# Fitting an antibody Fv to a DUF4314 protein

A surface that mixes acidic side chains with exposed hydrophobic ones poses a double problem. A binder has to cover the nonpolar groups while giving any carboxylate it buries a partner in place of water. Our example is a site on the DUF4314 domain-containing protein from uncultured Nitrososphaera sp.

Target sequence: MTRLDKTNAGRRVELVSTDDPYTKLRPGDQGTYEFCLVQSSPMENQHAIKWDSGSSLMLLQGKDSFKFVD

Starting antibody: VH: QVKLVQSGAEVKKPGASVKVSCKASGYTFTYGIFAWVRQAPGQGLEWIGEIRYYTGKTNYAQKFQGRATMTADTSTSTVYMELSSLRSEDTAVYYCARTDLRHPDQGVWGQGTTVTVSS VL: DIQMTQSPSSLSASVGDRVTITCQASQDIGYRLNWYQQKPGKAPKLLIYYAYYLQSGVPSRFSGSGSGTDYTFTISSLQPEDIATYYCQQTGGTTSTFGGGTKVEIK

Backbone model:
């Protein structure tokens, strides 16, 4: 079952790492968590974050890393 | 940004196969999902299937299972869709479209490829 | 495959009117719904992804709403350039499905 998971909505996050070649985000950039798009493979879960920079990058659970900082 | 350029128009007879290509430019390693969608004259959009570029995994609509085959060539940044056992009802514009798991706001469509099946 | 029922199939409205289009899925799709605009002879253009989020460069008069099986697309004030056919697309299943489309005209 696929679903939108809002459990962590509103929490502050910090980017730890991403290998996305198009993003201007850098480790340490912050945003506010919105939701997770839960996929059939957990490694493909997509974390939606409203980045302070205005970036639209979603973080891919199996490839990108972030931490909560609140 | 990413652009998708598709192969040219095709005219085929019933019973033949067609293979349409979709080349991504400006594309590097990403988690792209390429879909193929067709539109018969005067009709709506019909989803055929998709391929995960980085793994080669495919999903096909039930209607096309067994007739459609999608492949990816990562060395040329190109995906392909082959449709076999063509009928006149397969006459349509065939679109490729790409999304990315990390960039859902960057959905992009190719220009379309007209396939005409006539006797 | 998940079926999508899009309503209405066509509509005619005046410039400035609010336009509402609905899509109903045969099962819960968890906000995995896109809205597209298509003009004759052109590829579809993504307007809204994940039911709510505007694609970059899309005017704010376009919006999406809904949950579960029922989703709505709204143009708050119809403009002449909005004459097009609009499609929803569910992406919640292992396969995807488009709605039948809604042709929007100015009367």
């Amino acid at each position: 079952m696929t679903r939108l998971d809002k459990t962590n909505a509103g929490r502050r996050v910090e980017l730890v790492s991403t290998d996305d070649p198009y993003t201007k985000l850098r480790p340490g950039d912050q945003g506010t968590y919105e939701f997770c798009l839960v996929q059939s493979s957990p490694m493909e879960n997509q974390h939606a974050i409203k980045w302070d920079s205005g970036s639209s990058l979603m973080l891919l659970q199996g490839k990108d890393s972030f931490k909560f900082v609140d | 940004q990413v652009k998708l350029v598709q192969s040219g128009a095709e005219v085929k007879k019933p019973g033949a196969s067609v293979k349409v290509s979709c080349k991504a430019s400006g594309y590097t390693f990403t988690y792209g999902i390429f879909a193929w969608v067709r539109q018969a004259p005067g009709q709506g959009l019909e989803w055929i299937g998709e391929i995960r570029y980085y793994t080669g995994k495919t999903n096909y609509a039930q209607k096309f299972q067994g007739r459609a085959t999608m492949t990816a060539d990562t060395s040329t940044s190109t995906v392909y869709m082959e449709l076999s056992s063509l009928r006149s009802e397969d006459t349509a514009v065939y679109y490729c479209a790409r999304t990315d798991l990390r960039h859902p706001d960057q959905g992009v469509w190719g220009q379309g490829t007209t396939v005409t099946v006539s006797s | 495959d998940i079926q999508m029922t899009q309503s209405p199939s066509s509509l005619s409205a005046s410039v400035g009117d609010r336009v509402t289009i609905t899509c109903q899925a045969s099962q819960d799709i968890g906000y995995r719904l896109n809205w597209y605009q298509q003009k004759p002879g052109k590829a579809p253009k993504l307007l809204i992804y994940y039911a709510y989020y505007l694609q970059s460069g899309v005017p704010s008069r376009f919006s999406g709403s809904g949950s579960g099986t029922d989703y709505t697309f709204t143009i708050s004030s119809l403009q002449p350039e909005d004459i097009a056919t609009y499609y929803c697309q569910q992406t919640g299943g292992t396969t995807s499905t488009f709605g039948g489309g809604t042709k929007v005209e100015i009367k």

All structures and outcomes here come from computation, and none from experiment. Numbering is sequential along each chain. Antibody residues carry the prefix VH or VL, and residues without one belong to the target. Each mutant is compared with the parent sequence, the best design up to that point.

In the starting model, CDR-H3 lies across L57, M58 and L60 and reaches the acidic D19, D20 and D64. CDR-H2 meets E44, while VL covers the target's N-terminus and the strand residues F35 and L37.

## VH D105->N + VH G107->E + VL R32->L + VL Y52->F

VH D105 hydrogen-bonds to S56. VL R32 rests against T2 and hydrogen-bonds to it and to the backbone of R3 and V38. VH G107 and VL Y52 have no stable contact.

The mutant comes out far ahead in the prediction and becomes the parent sequence. VL L32 still lies against T2, while VH N105 only grazes S56. VL G92 gains a backbone hydrogen bond with T2, VL I2 meets M1, and VL Y50 reaches F35. Removing the long, charged arginine may let VL settle better, although this mutant cannot separate the four replacements.

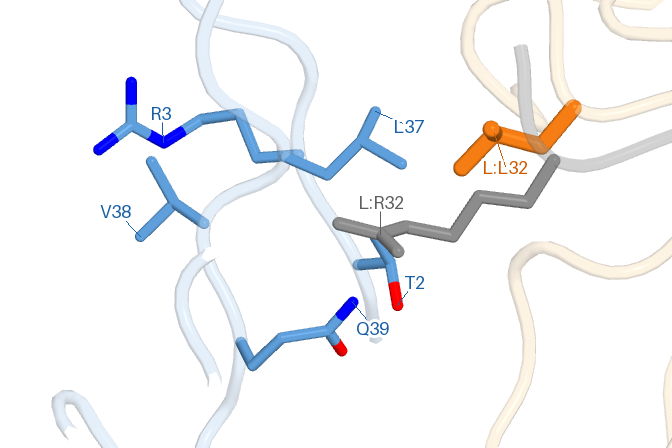
VL R32->L, with the old side chain gray, the new one orange, and target residues T2, R3, L37, V38 and Q39 blue. In every panel, a dashed line is a polar contact in that particular model; only those that persist from model to model count as bonds in the text.

## VH Y54->K + VH H103->K + VL D28->M + VL I29->L

VH Y54 hydrogen-bonds to E44, and VH H103 hydrogen-bonds to D20 while lying against D20 and L57. Both VL residues skim M1.

This combination comes out behind in the prediction. VH K54 loses E44, VH K103 retains only L57, and the VL replacements remain peripheral. Packing around E44 and Q46 also thins. Neither lysine forms a salt bridge, which suggests that nearby positive charge cannot substitute for a well-placed contact.

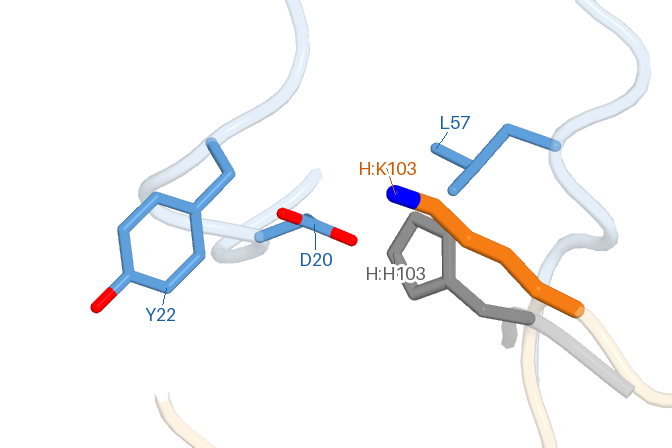
VH H103->K beside target residues D20, Y22 and L57.

## VH Y54->W + VH N105->D + VH Q106->K + VL L32->R

In the parent sequence, VH Y54 hydrogen-bonds to E44, VH N105 and VH Q106 brush S56, and VL L32 sits against T2.

The prediction puts this mutant behind. VH D105 recovers its hydrogen bond to S56, but VH W54 hardly reaches E44. VL R32 touches T2 and L37, while VL I2 loses M1 and VL Y50 loses F35. The bulky indole, the returning arginine or both could be responsible.

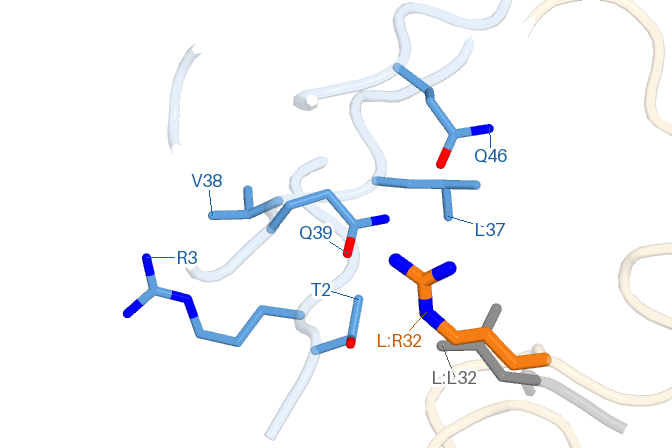
VL L32->R with target residues including T2, R3, L37 and V38.

## VH T28->S

VH T28, in CDR-H1, has no persistent contact in the current parent sequence.

The mutant comes out about level in the prediction and is not kept. Serine grazes Y22, and VH N105 gains a hydrogen bond to S56. The threonine methyl group seems to matter little.

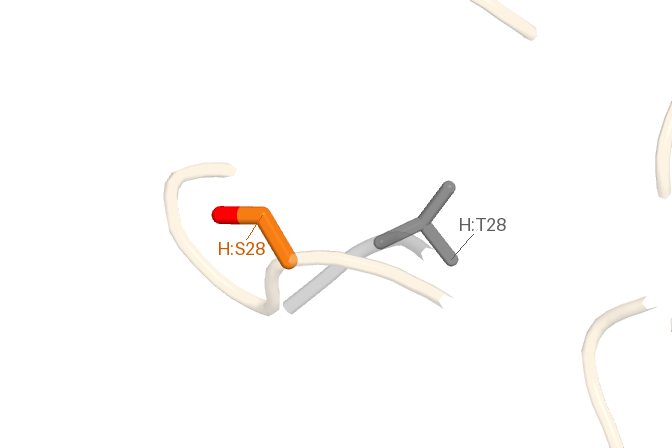
VH T28->S, with no target residue near enough to draw.

## VH Q106->A

VH Q106, in CDR-H3, makes only glancing contact with S56.

Alanine finishes roughly even in the prediction, and the parent sequence stands. The contact disappears, so it probably contributes little.

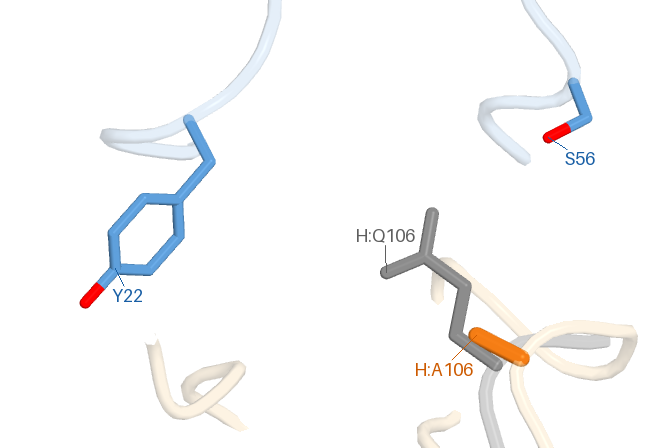
VH Q106->A near target residues Y22 and S56.

## VH R52->S + VH L101->T + VH P104->H + VL Y31->F

VH R52 forms a salt bridge with E44. VH L101 fits against E44, Q46 and L60, with its backbone hydrogen-bonded to Q46. VH P104 covers M58, and VL Y31 just reaches L4.

Here the mutant falls far behind in the prediction. VH S52 loses the target, and VH T101 keeps only the backbone bond. VH H104 touches F35 and M58, and VL F31 rests on L4, but VH R102 and VH H103 lose contacts with D20. Shortening two partners of E44 at once is a plausible cause.

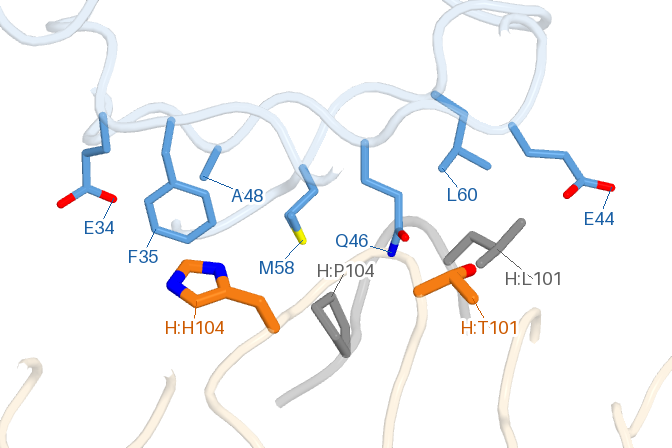
VH L101->T + VH P104->H among target residues including F35, E44, Q46, M58 and L60.

## VH Y31->Q + VH L101->K + VH P104->V + VH N105->Q

VH Y31 lies on L60 and K63, and VH L101 on E44, Q46 and L60. VH P104 contacts M58, while VH N105 brushes S56.

The set comes out behind in the prediction. VH K101 forms a salt bridge with E44, and the other replaced positions keep their partners, although VH R52 no longer packs against E44. The new ion pair may not repay the cost of desolvating lysine, but the contacts do not identify a clear cause.

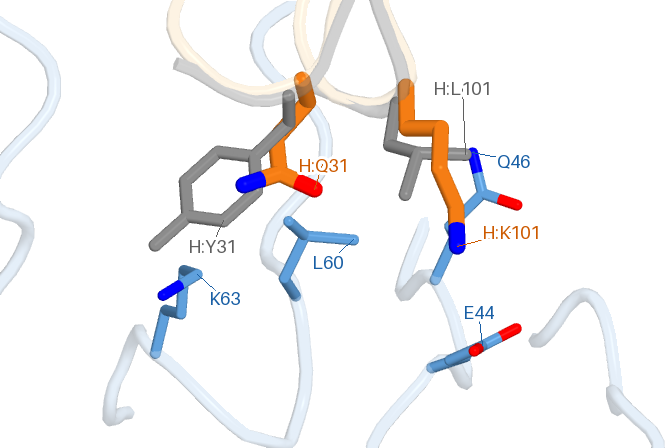
VH L101->K + VH Y31->Q with target residues E44, Q46, L60 and K63.

## VL L32->P

VL L32, in CDR-L1, leans on T2.

The prediction leaves proline about level, so leucine stays. VL P32 touches both T2 and L37, and VL Y31 takes up contact with F35 as VL Y50 loses it. A compact nonpolar residue apparently serves about as well here.

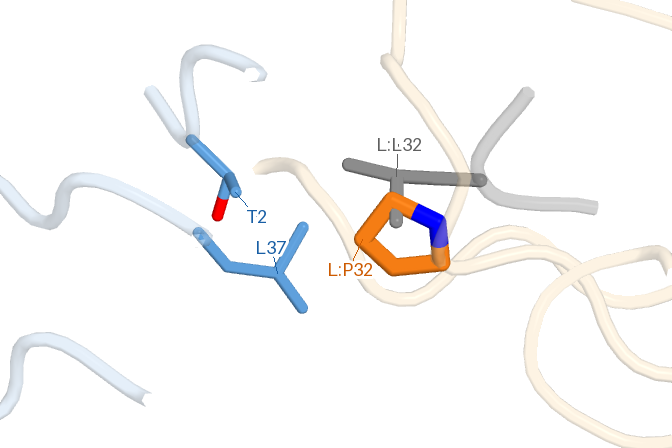
VL L32->P next to target residues T2 and L37.

## VH Y54->L + VL A51->T + VL G93->S + VL T94->L

VH Y54 supplies a hydrogen bond to E44. VL A51 has no regular partner, and VL G93 and VL T94 skim M1.

This mutant ends up behind in the prediction. VH L54 has no lasting contact, and VH R52 and VH L101 both stop packing against E44. The VL replacements add no contacts, making the looser fit around E44 the likeliest explanation.

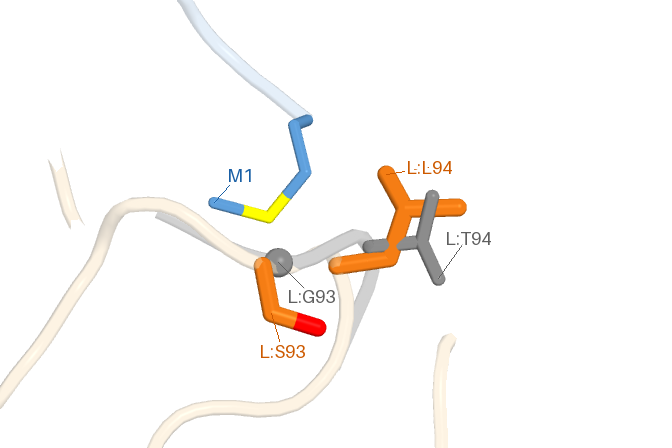
VL G93->S + VL T94->L near target residue M1.

## VH L101->I

VH L101 contacts E44, Q46 and L60. Isoleucine has the same composition but branches closer to the backbone.

The isomer comes out behind in the prediction. It keeps Q46 and L60 but loses E44, and VH R52 loses both its packing and its salt bridge there. Leucine's shape probably helps hold E44 where the arginine can reach it, so hydrophobicity alone appears insufficient.

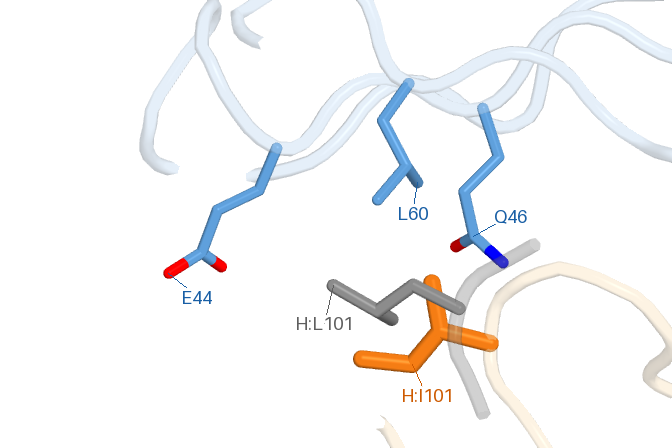
VH L101->I with target residues E44, Q46 and L60.

## VL T95->P

VL T95 lies in CDR-L3 without a stable target contact.

Proline comes out ahead in the prediction and joins the parent sequence. It makes no stable contact either, though VH N105 gains a hydrogen bond to S56. That bond also appears with VH T28->S without benefit, so the contacts do not explain the gain. Proline may restrict the loop to a useful conformation.

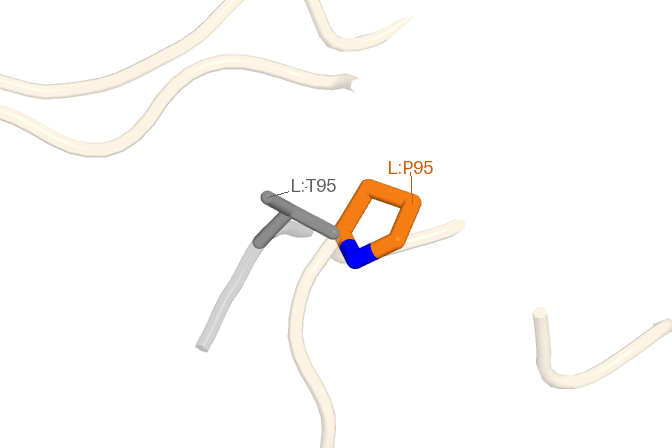
VL T95->P, with no target residue within drawing distance.

## VH Y54->F

VH Y54 hydrogen-bonds to E44, and this replacement removes only its hydroxyl group.

The two come out about even in the prediction, and tyrosine is retained. VH F54 lies against E44, while VH F29 loses contact with Y22. The hydrogen bond seems dispensable when a ring of the same size remains.

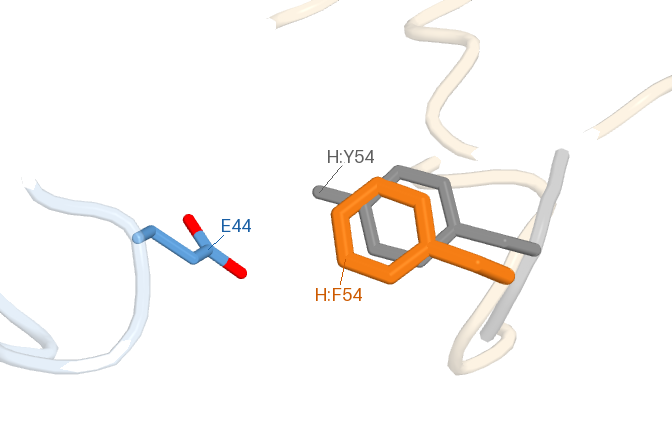
VH Y54->F beside target residue E44.

## VL L32->R

VL L32 rests on T2. This time the starting arginine returns on its own.

The reversion lands behind in the prediction. VL R32 hydrogen-bonds to T2 and touches T2 and L37, but VL G92 loses its backbone bond with T2 and VL Y50 loses F35. Both contacts first appear in the first mutant, which supports the inference that VL R32->L contributes to that gain by accommodating its neighbours.

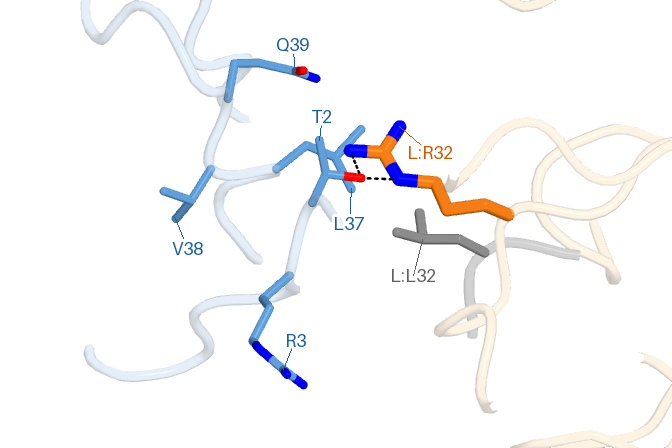
VL L32->R among target residues T2, R3, L37, V38 and Q39.

## VH F29->G + VH Y31->R + VH P104->G + VL Y50->R

VH F29 contacts Y22, VH Y31 covers L60 and K63, VH P104 meets M58, and VL Y50 lies over F35 and L37.

The prediction places this mutant far behind, and the antibody shifts on the target. All three VH positions lose their contacts. VL R50 pairs with E34, hydrogen-bonds to the S56 backbone and touches M58, and further polar contacts form elsewhere. These apparently cannot make up for the lost ring packing.

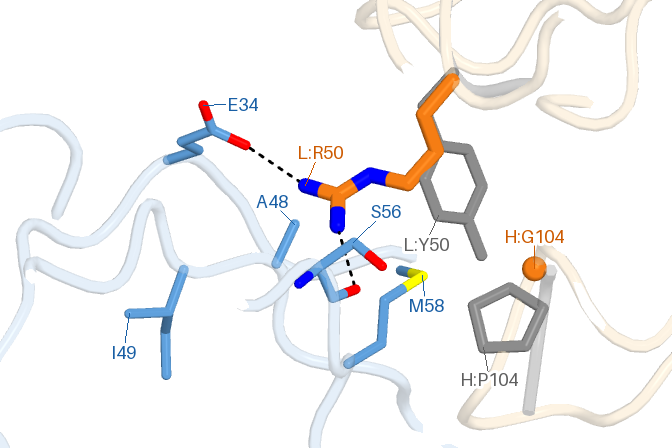
VL Y50->R + VH P104->G near target residues including E34, S56 and M58, with the old binder laid onto the new pose.

## VH Y27->A + VH R102->T + VL Q27->V + VL Y53->N

VH R102 forms salt bridges with D19 and D64, hydrogen-bonds to T18, lies against D20, L57 and L60, and pairs its backbone with that of M58. VH Y27 contacts Y22, VL Y53 contacts F35, and VL Q27 grazes M1.

This combination comes out far behind in the prediction. VH T102 holds only M58, and the other three positions lose touch. Leaving the acidic cluster without its arginine is probably the main cost, though two aromatic contacts vanish as well.

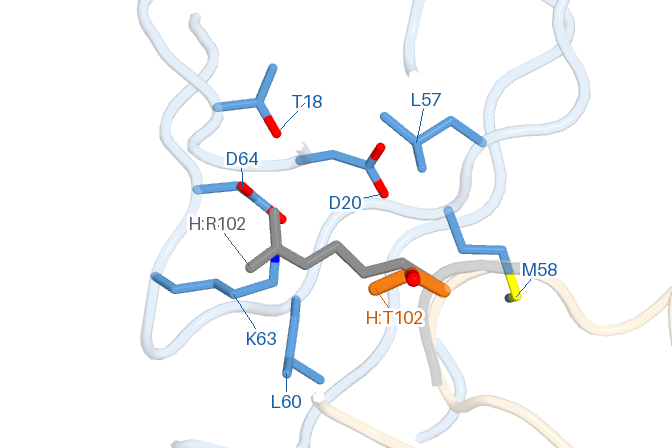
VH R102->T with target residues including T18, D20, L57, M58 and D64.

## VH L101->G

The side chain of VH L101 sits among E44, Q46 and L60, and glycine removes it entirely.

The mutant drops far behind in the prediction. Its backbone bond to Q46 survives, but the packing is gone. VH Y54 also loses its bond to E44, and VH T28 and VH F29 lose Y22. This leucine appears to support contacts well beyond its own.

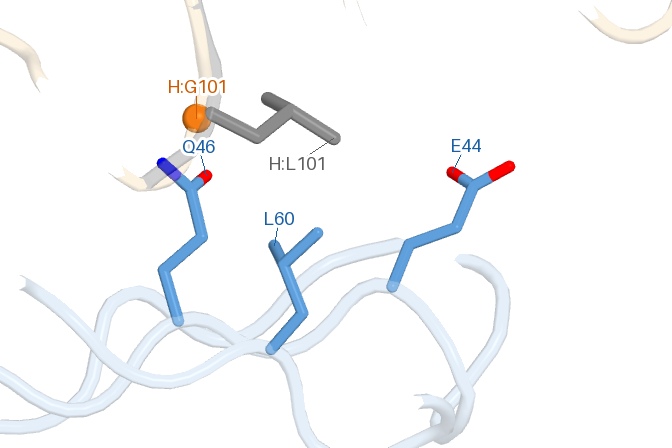
VH L101->G beside target residues E44, Q46 and L60.

## VL Y31->R + VL L32->M + VL Y49->F + VL G92->R

VL Y31 rests on L4 and VL L32 on T2, while VL G92 shares a backbone hydrogen bond with T2. The framework residue VL Y49 has no stable contact.

In the prediction, this mutant comes out behind. VL R31 pairs with E34, VL M32 moves to F35 and L37, and VL F49 meets S56. VL R92 only brushes T2, R3 and L4, without the backbone bond. Releasing the target's N-terminus may outweigh the new contacts.

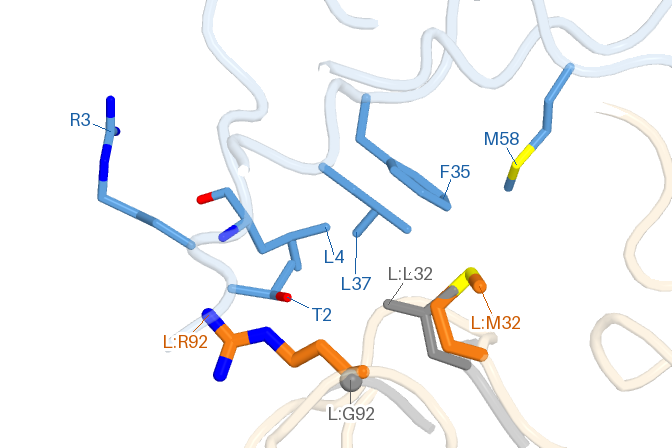
VL L32->M + VL G92->R near target residues including T2, L4, F35 and L37, with the old binder laid onto the new pose.

## The resulting design

The best design carries VH D105->N + VH G107->E + VL R32->L + VL Y52->F + VL T95->P, and it comes out far ahead of the start in the prediction.

Final sequence: VH: QVKLVQSGAEVKKPGASVKVSCKASGYTFTYGIFAWVRQAPGQGLEWIGEIRYYTGKTNYAQKFQGRATMTADTSTSTVYMELSSLRSEDTAVYYCARTDLRHPNQEVWGQGTTVTVSS VL: DIQMTQSPSSLSASVGDRVTITCQASQDIGYLLNWYQQKPGKAPKLLIYYAFYLQSGVPSRFSGSGSGTDYTFTISSLQPEDIATYYCQQTGGTPSTFGGGTKVEIK

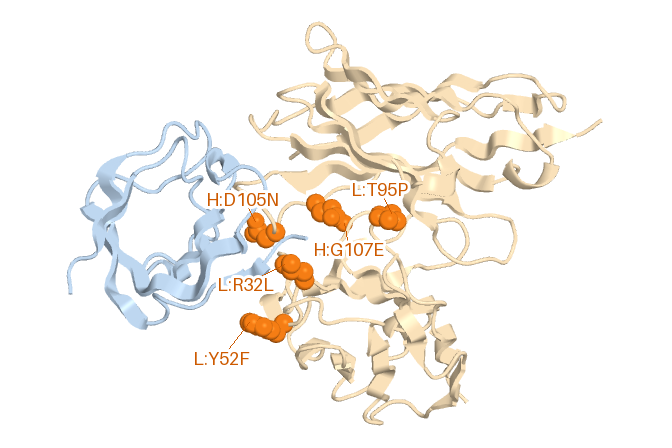
The final complex, with the target pale blue, the binder pale orange and the side chains that differ from the start as orange spheres.

## What this target wants from a binder

The predictions favor an interface centred on CDR-H3. VH 101 is best served by leucine against E44, Q46 and L60, since even isoleucine falls behind. Arginine at VH 102 pairs with D19 and D64, and arginine at VH 52 with E44, although the evidence for both comes from combined replacements. VH 54 accepts tyrosine or phenylalanine.

Around this centre, the favored models place rings on exposed side chains: VH Y27 and VH F29 on Y22, VH Y31 on L60 and K63, VH P104 on M58, and VL Y50 and VL Y53 on F35. At the target's N-terminus, they favor leucine or proline at VL 32 and an intact backbone bond from VL G92 to T2. Proline at VL 95 helps without a direct contact, while VH 28 and VH 106 tolerate smaller side chains.

The predictions argue against arginine at VL 32, against shortening or reshaping VH L101, and against giving up close packing to add positive charge. Despite the site's acidic residues, every mutant that gains a new salt bridge, always alongside other changes, comes out behind.